# Designing a minibinder for the Mlp-like protein of Thalictrum thalictroides

Target, the Mlp-like protein: MAAAESNKLDIATDVKCPPHKFYEMLKYTLHHLPLAFPETFKTTEILEGDGESVGTIRLWTYVLPGTTEVLSCKEKVEVIDDENMWIVCKVLEGDLLDQYQHFQIKIHVIPQNEGCSVKWTVEYGKCSEGISDPHHYLDLFVMNNNKLDAYIASKA

Starting binder: SSDDDAEMIIYYMLGRLELLKAGVTGDDSPEIRELKEKSEKVFEKFPEIKAEFEKRLEARKAAQ

The predicted pose of the binder on its target:
């Protein structure tokens, strides 16, 4: 059998917020999401690092769109590229690793003439062929982006 | 209301970097004074945000 290939899914969301502002908010302040959106993000704890740098490890508890179960995820920030405005995080532990052998999230803020496009890419391996693709996680990322942008736009 | 909390937190999230920079440089412009005033309301309501902010400010000063 040929070597197993990694699976990829992506989705892009247009936001009205200026690209550098949105990028900086994603880079510096995600751990405050439980206070802003407590029905979705229950807790965030910085286990290692400063919350702003490569090597930061965060422990999240959260609820996926359309569900009621509280899940947990420990993730590590692997890459921060300020020039290209992308961040890469790798899941170290959590409920999703019951289904996926590995799981990595890339967030890329891409300037547009007005606002920006925010591209979310998940790269993952399935534990078995019967495992569904992680569309619920893309839904979570899109929902969060849209909520943040709506609040920011209401101030303009 | 609960929307007031989300709005207050998101305002802080948007201004946090500038607030940290001002804490290091001593910037006291009118824009920074307004940011400080509104952020103090966040710090009063959410002591964990205040503690996180103060820890990060101290680290930035130490790196000078």
């Amino acid at each position: 059998m040929a070597a197993a290939e990694s699976n990829k899914l992506d989705i892009a969301t247009d936001v009205k917020c200026p690209p550098h502002k949105f990028y900086e908010m994603l880079k510096y302040t995600l751990h405050h999401l439980p206070l802003a959106f407590p029905e979705t993000f229950k807790t965030t704890e910085i286990l290692e690092g400063d919350g702003e740098s490569v090597g930061t490890i965060r422990l999240w508890t959260y609820v996926l769109p359309g569900t009621t179960e509280v899940l947990s995820c420990k993730e590590k920030v692997e890459v921060i590229d300020d020039e290209n405005m992308w961040i890469v995080c790798k899941v170290l532990e959590g409920d999703l690793l019951d289904q996926y052998q590995h799981f990595q999230i890339k967030i890329h803020v891409i300037p547009q003439n007005e606002g920006c496009s925010v591209k979310w890419t998940v790269e993952y391996g399935k534990c078995s062929e019967g495992i569904s693709d992680p569309h619920h996680y893309l839904d979570l990322f899109v929902m969060n982006n849209n909520k943040l942008d709506a609040y920011i736009a209401s101030k303009a | 209301s609960s929307d007031d909390d989300a709005e207050m937190i998101i305002y802080y999230m948007l201004g946090r970097l500038e607030l940290l920079k001002a804490g290091v440089t001593g910037d006291d412009s009118p824009e920074i004074r307004e940011l400080k005033e509104k952020s103090e309301k966040v710090f009063e309501k959410f002591p964990e945000i205040k503690a996180e902010f103060e820890k990060r400010l101290e680290a930035r000063k130490a790196a000078q």

Every structure and binding effect here is a computational prediction, and none was measured.

## 1. p.Ile9Gly

Ile9, in the binder's first helix, rests against the target's Leu35 and Ala36. What happens if p.Ile9Gly removes its side chain?

Predicted affinity falls sharply, and no reliable complex emerges. Glycine probably costs both hydrophobic contact and helix stability.

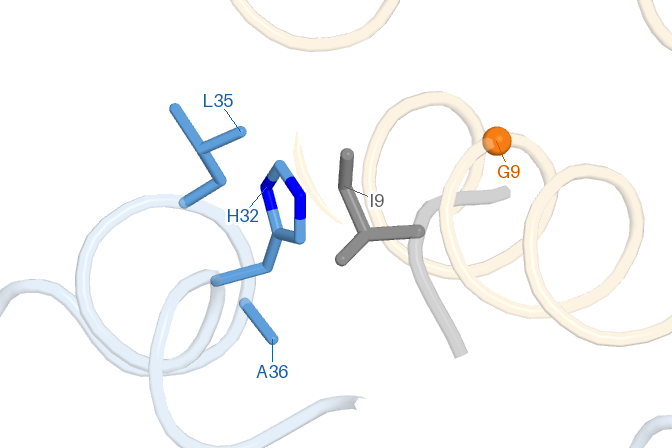
The p.Ile9Gly swap near target His32, Leu35 and Ala36, with the old side chain gray, the new one orange and target residues blue. Throughout, dashed lines are the polar contacts of just the one model drawn; the text goes by what most predictions agree on, which may be fewer bonds.

## 2. p.Glu52His

The binder's Glu52, in its third helix, hydrogen-bonds to target His31. Can histidine do that job in p.Glu52His?

The variant is predicted to bind far more weakly. The new ring lies against target His32 and the hydrogen bond is gone, suggesting that the carboxylate suits this histidine pair better.

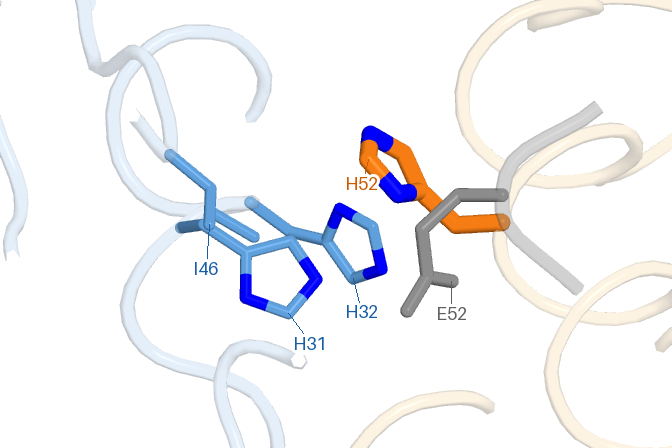
The p.Glu52His swap with target His31, His32 and Ile46.

## 3. p.Ile9Ala

With p.Ile9Ala, a methyl group replaces the isoleucine side chain that meets target Leu35 and Ala36. Is that enough?

Predicted affinity drops steeply, again without a trustworthy binding arrangement. Since alanine favors helices, lost hydrophobic bulk is the likelier explanation for both results at this position.

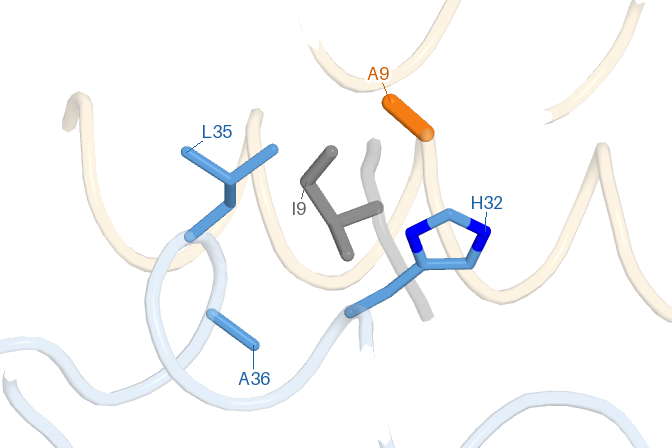
The p.Ile9Ala variant laid onto the earlier design's pose, with target His32, Leu35 and Ala36.

## 4. p.Leu17Met

Leu17, in the binder's first helix, contacts target Glu24 and Tyr28. What does the unbranched chain of p.Leu17Met change?

This variant is predicted to bind more tightly and becomes the incumbent, the design to beat. Met17 keeps the same partners, so the contacts alone do not explain the gain. A slender, flexible chain may fit them more comfortably.

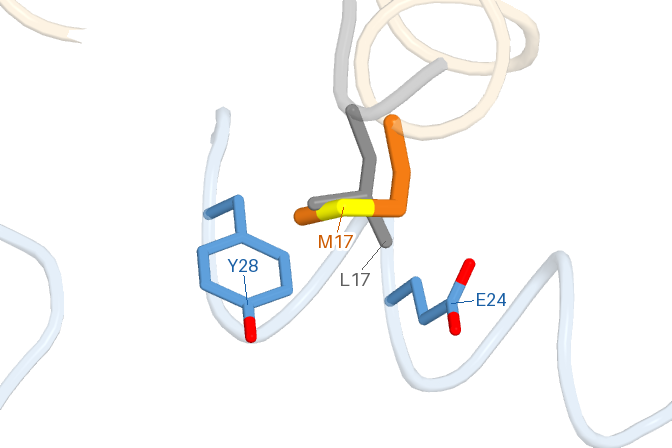
The p.Leu17Met swap with target Glu24 and Tyr28.

## 5. p.Asp5Ala

The binder's Asp5 only grazes target Leu35. Does removing its charge with p.Asp5Ala matter?

Predicted affinity holds steady, and the incumbent stays. Alanine is just as marginal a neighbor, so this position probably contributes little.

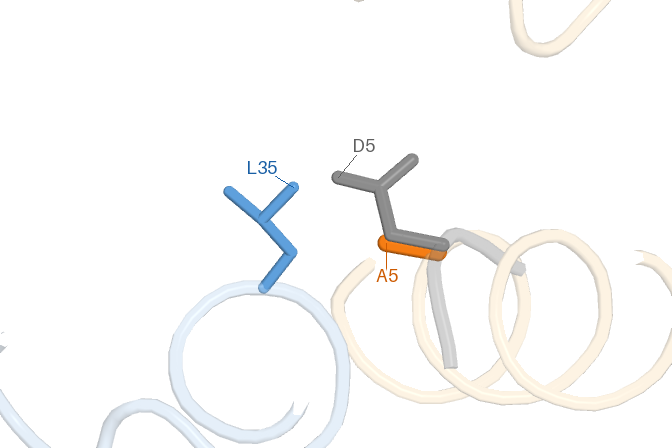
The p.Asp5Ala swap with target Leu35.

## 6. p.Arg16Tyr

Arg16, in the binder's first helix, touches target Thr29 and forms a salt bridge with target Glu52. How does p.Arg16Tyr fare, trading charge for an aromatic ring?

Predicted affinity rises, making this the new incumbent. Tyr16 lies against target Tyr28 and Thr29. Meanwhile, binder Arg56 leaves target Glu52 and hydrogen-bonds to the backbone of target Tyr28 and Asp50. The ring's packing and these bonds plausibly outweigh the lost salt bridges.

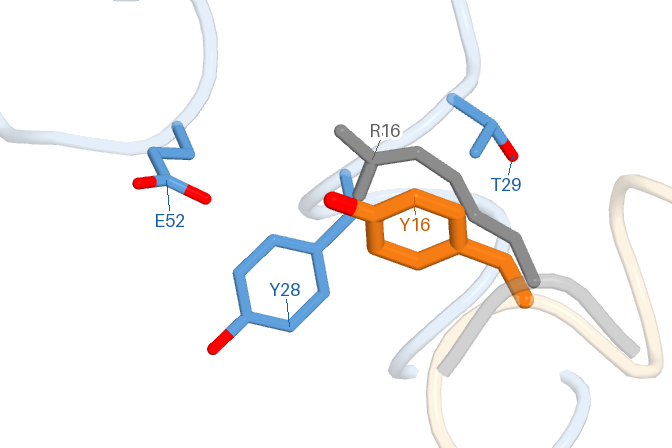
The p.Arg16Tyr swap with target Tyr28, Thr29 and Glu52.

## 7. p.Ile9Tyr and p.Glu18Leu

Binder Ile9 sits on target Leu35 and Ala36, while binder Glu18 forms a salt bridge with target Lys21. What follows from combining p.Ile9Tyr and p.Glu18Leu?

The pair is predicted to bind more weakly and is dropped. Tyr9 keeps isoleucine's partners, but Leu18 finds no stable contact. Binder Ala6 and Ile10 lose target Ala36, although binder Tyr12 gains target His32 and binder Arg56 packs against target Tyr28. Either crowding by the ring or the missing salt bridge could be responsible.

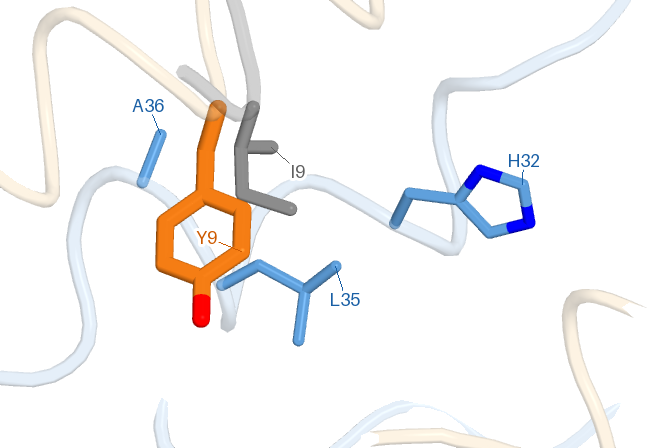
The p.Ile9Tyr swap with target His32, Leu35 and Ala36.

## 8. p.Met17Tyr

The binder's Met17 lies against target Glu24 and Tyr28. How does that site take the ring of p.Met17Tyr?

Modelled binding is far weaker, with no dependable placement of the binder, so methionine stays. A broad, rigid ring may not fit there.

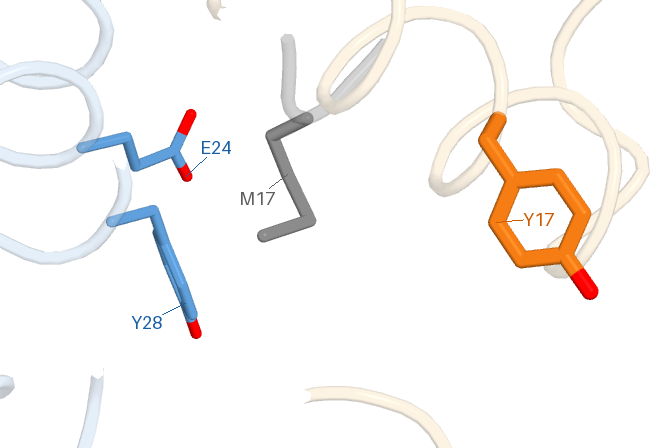
The p.Met17Tyr variant laid onto the earlier design's pose, with target Glu24 and Tyr28.

## 9. p.Asp3Val

Near the start of the binder, Asp3 hydrogen-bonds to target Tyr151. What does the nonpolar p.Asp3Val do?

Predicted affinity is essentially unchanged, and the incumbent remains. Val3 makes no lasting contact, and binder Ala6 also loses target Tyr151. These contacts at the helix tip appear dispensable.

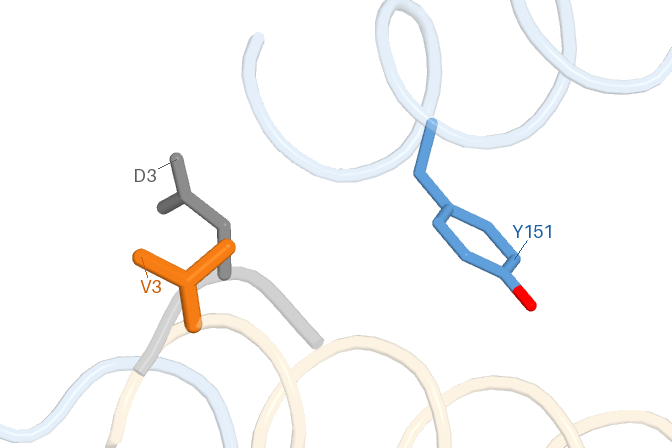
The p.Asp3Val swap with target Tyr151.

## 10. p.Leu14Ala and p.Gly23Met

Binder Leu14 contacts target Met25 and Ile152, whereas binder Gly23 has no regular partner on the target. What comes of p.Leu14Ala together with p.Gly23Met?

Tighter binding is predicted, and both swaps enter the incumbent. Ala14 meets target Lys21 and Ile152, while Met23 stays clear of the target. Binder Ile10 now reaches target Ile152, and binder Arg56 regains its salt bridge with target Glu52. Alanine may let the first helix settle closer, or methionine may stabilize it, but neither swap was tested alone.

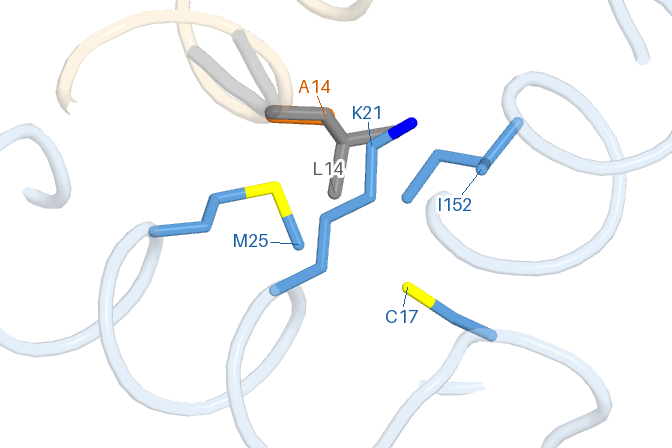
The p.Leu14Ala swap with target Cys17, Lys21, Met25 and Ile152.

## 11. p.Met13Ile

Midway along the binder's first helix, Met13 nestles among target Met25, Thr29, His32 and Leu33. Can the branched chain of p.Met13Ile stand in?

Predicted affinity falls, so Met13 is retained. Isoleucine keeps the other partners but misses target Leu33, and binder Arg56 loses its salt bridge. Methionine's longer reach probably fills this site better.

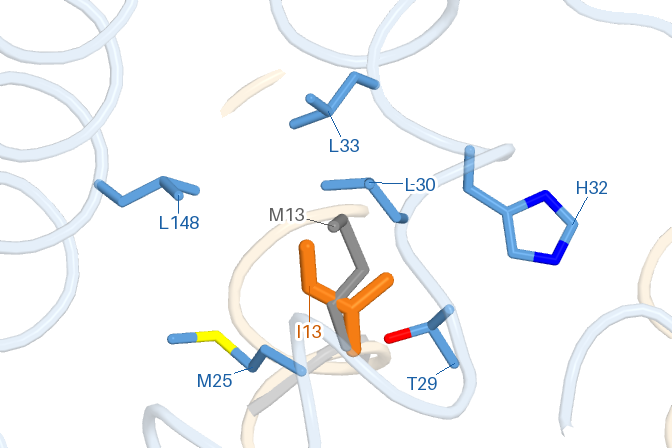
The p.Met13Ile swap with target Met25, Thr29, Leu30, His32, Leu33 and Leu148.

## 12. p.Ile10Arg

The binder's Ile10 is surrounded by target Ala36, Phe37, Leu148, Tyr151 and Ile152. What happens when p.Ile10Arg puts a long, charged chain there?

The variant is predicted to bind more weakly and is set aside. Arg10 hydrogen-bonds to the backbone of target Ala36 but gives up Leu148 and Ile152, and binder Asp3, Ala6 and Glu7 lose contacts too. The new bond apparently cannot repay the lost hydrophobic packing.

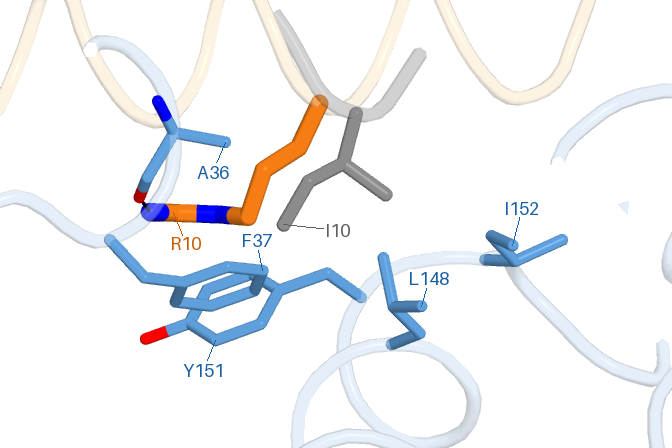
The p.Ile10Arg swap with target Ala36, Phe37, Leu148, Tyr151 and Ile152.

## 13. p.Tyr16Arg

Binder Tyr16 rests on target Tyr28 and Thr29. With positions 14 and 23 now changed, how does the reversal p.Tyr16Arg perform?

Predicted affinity declines, and tyrosine stays. Arg16 recovers its salt bridge with target Glu52, and binder Tyr12 and Met13 gain contacts. However, position 16 loses target Tyr28, as does the hydrogen bond from binder Arg56. Both directions of this swap suggest that engaging Tyr28 is worth more.

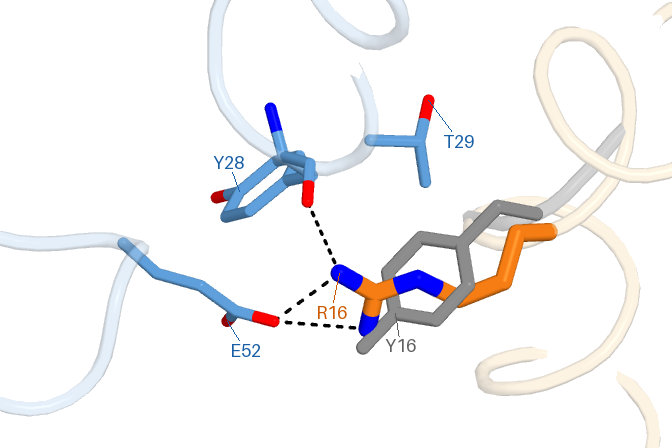
The p.Tyr16Arg swap with target Tyr28, Thr29 and Glu52.

## 14. p.Ile49Leu

From the binder's third helix, Ile49 touches target His32 and Leu35. Does moving its branch with p.Ile49Leu make a difference?

The variant is predicted to bind about as well, leaving the incumbent in place. Leu49 keeps both partners, and binder Asp3 adds packing against target Tyr151. Either hydrophobic shape seems to serve.

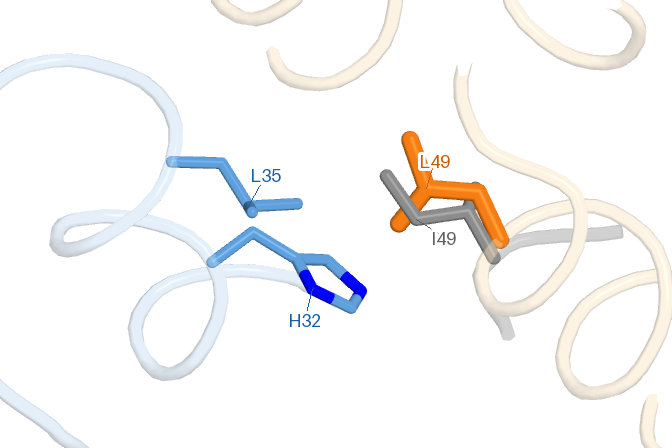
The p.Ile49Leu swap with target His32 and Leu35.

## 15. p.Ile10Val

Binder Ile10 occupies the patch of target Ala36, Phe37, Leu148, Tyr151 and Ile152. What if p.Ile10Val shortens it by one carbon?

Predicted affinity stays level, and the swap is not adopted. Val10 keeps all but Ala36, binder Ala6 gains target Phe37, and binder Glu7 loses target Lys155. Unlike arginine, valine preserves the contacts with Leu148 and Ile152, which may be what counts.

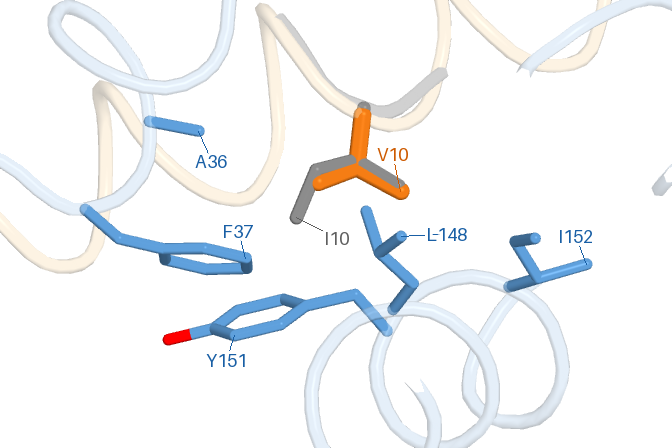
The p.Ile10Val swap with target Ala36, Phe37, Leu148, Tyr151 and Ile152.

## 16. p.Glu7Gly and p.Phe46Thr

Binder Glu7 touches target Tyr151 and forms a salt bridge with target Lys155, while Phe46, in a binder loop, contacts target Leu35. What is the effect of shrinking both through p.Glu7Gly and p.Phe46Thr?

Little changes in predicted affinity, so the incumbent stands. The new residues only brush their former partners, and the backbone of binder Met13 gains a hydrogen bond to target Thr29. Neither original side chain looks essential, though the swaps could mask each other.

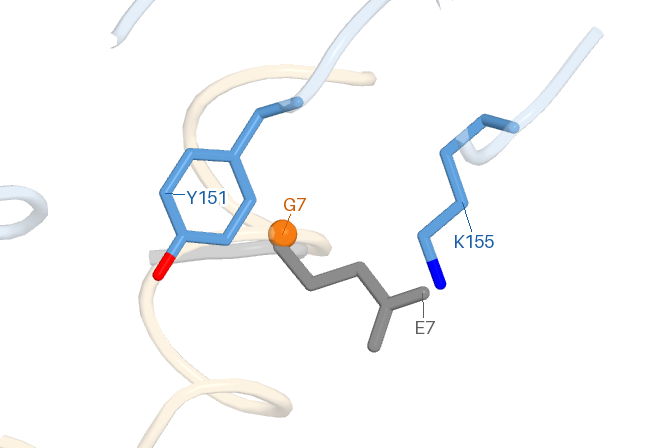
The p.Glu7Gly swap with target Tyr151 and Lys155.

## 17. p.Met17Glu

Binder Met17 contacts target Tyr28 and the acidic Glu24. How does another acid fare there in p.Met17Glu?

Modelled binding is about the same, and Met17 remains. Glu17 keeps both partners, although binder Arg56 loses its salt bridge. Glutamate shares methionine's slim, flexible stem, which leucine and tyrosine lack, so shape may matter more here than charge.

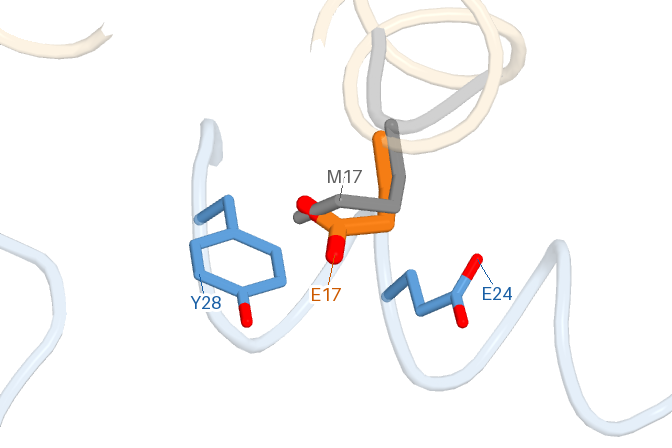
The p.Met17Glu swap with target Glu24 and Tyr28.

## 18. p.Glu48Lys

Glu48, in the binder's third helix, scarcely reaches target Leu35. Does reversing its charge with p.Glu48Lys register?

Predicted affinity hardly moves, and the incumbent is kept. Lys48 has no persistent target contact, and binder Asp3 loses its hydrogen bond to target Tyr151. Charge seems unimportant at this edge.

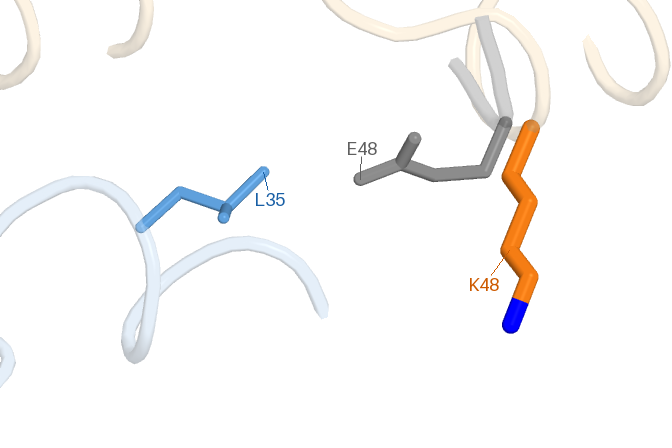
The p.Glu48Lys swap with target Leu35.

## 19. p.Glu7Pro and p.Glu48Asp

Binder Glu7 meets target Tyr151 and pairs with Lys155, while binder Glu48 skims target Leu35. What do p.Glu7Pro and p.Glu48Asp do together?

The variant is predicted to bind much like the incumbent and does not replace it. Pro7 keeps only target Tyr151, Asp48 has no steady partner, and binder Asp3 loses its hydrogen bond. Proline may be tolerated because it sits early in the helix.

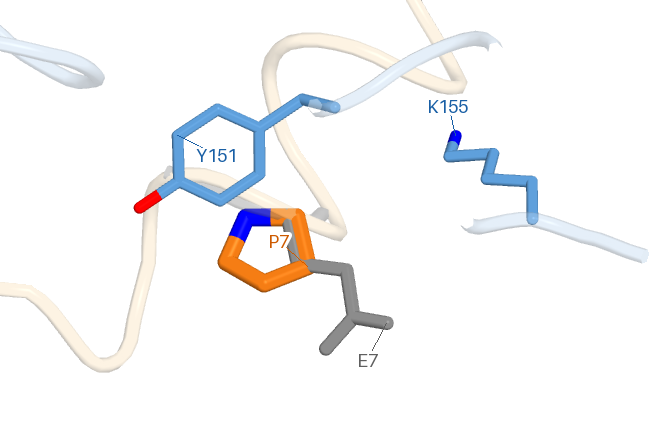
The p.Glu7Pro swap with target Tyr151 and Lys155.

## The final design and what the target wants

The best design is variant 10, carrying p.Leu14Ala, p.Arg16Tyr, p.Leu17Met and p.Gly23Met. It is predicted to bind far more tightly than the starting binder, with a confidently modelled interface.

Final binder: SSDDDAEMIIYYMAGYMELLKAMVTGDDSPEIRELKEKSEKVFEKFPEIKAEFEKRLEARKAAQ

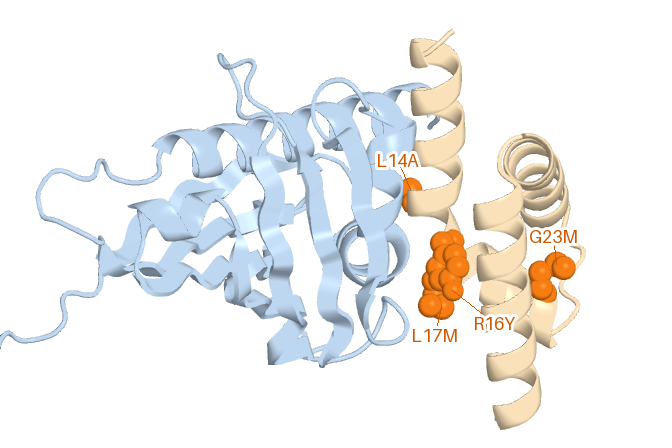
The whole final complex, with the target pale blue, the binder pale orange and side chains that differ from the start as orange spheres.

The predictions favor a largely hydrophobic face on the binder's first helix: isoleucine at 9 against target Leu35 and Ala36, isoleucine or valine at 10 against target Phe37, Leu148, Tyr151 and Ile152, and methionine at 13 reaching target Leu33. Around target Tyr28, they favor tyrosine at binder position 16 and a flexible methionine or glutamate at 17. Ala14 and Met23 are supported only as a pair.

On the binder's third helix, they favor keeping Glu52 beside target His31 and His32, with isoleucine or leucine at 49. Binder Arg56 bonds to the target's backbone but was never swapped. Binder positions 3, 5, 7, 46 and 48 tolerate the changes tried.

The predictions argue against glycine or alanine at binder position 9, tyrosine at 17 and histidine at 52 most strongly, and also against arginine at 10 or 16 and isoleucine at 13.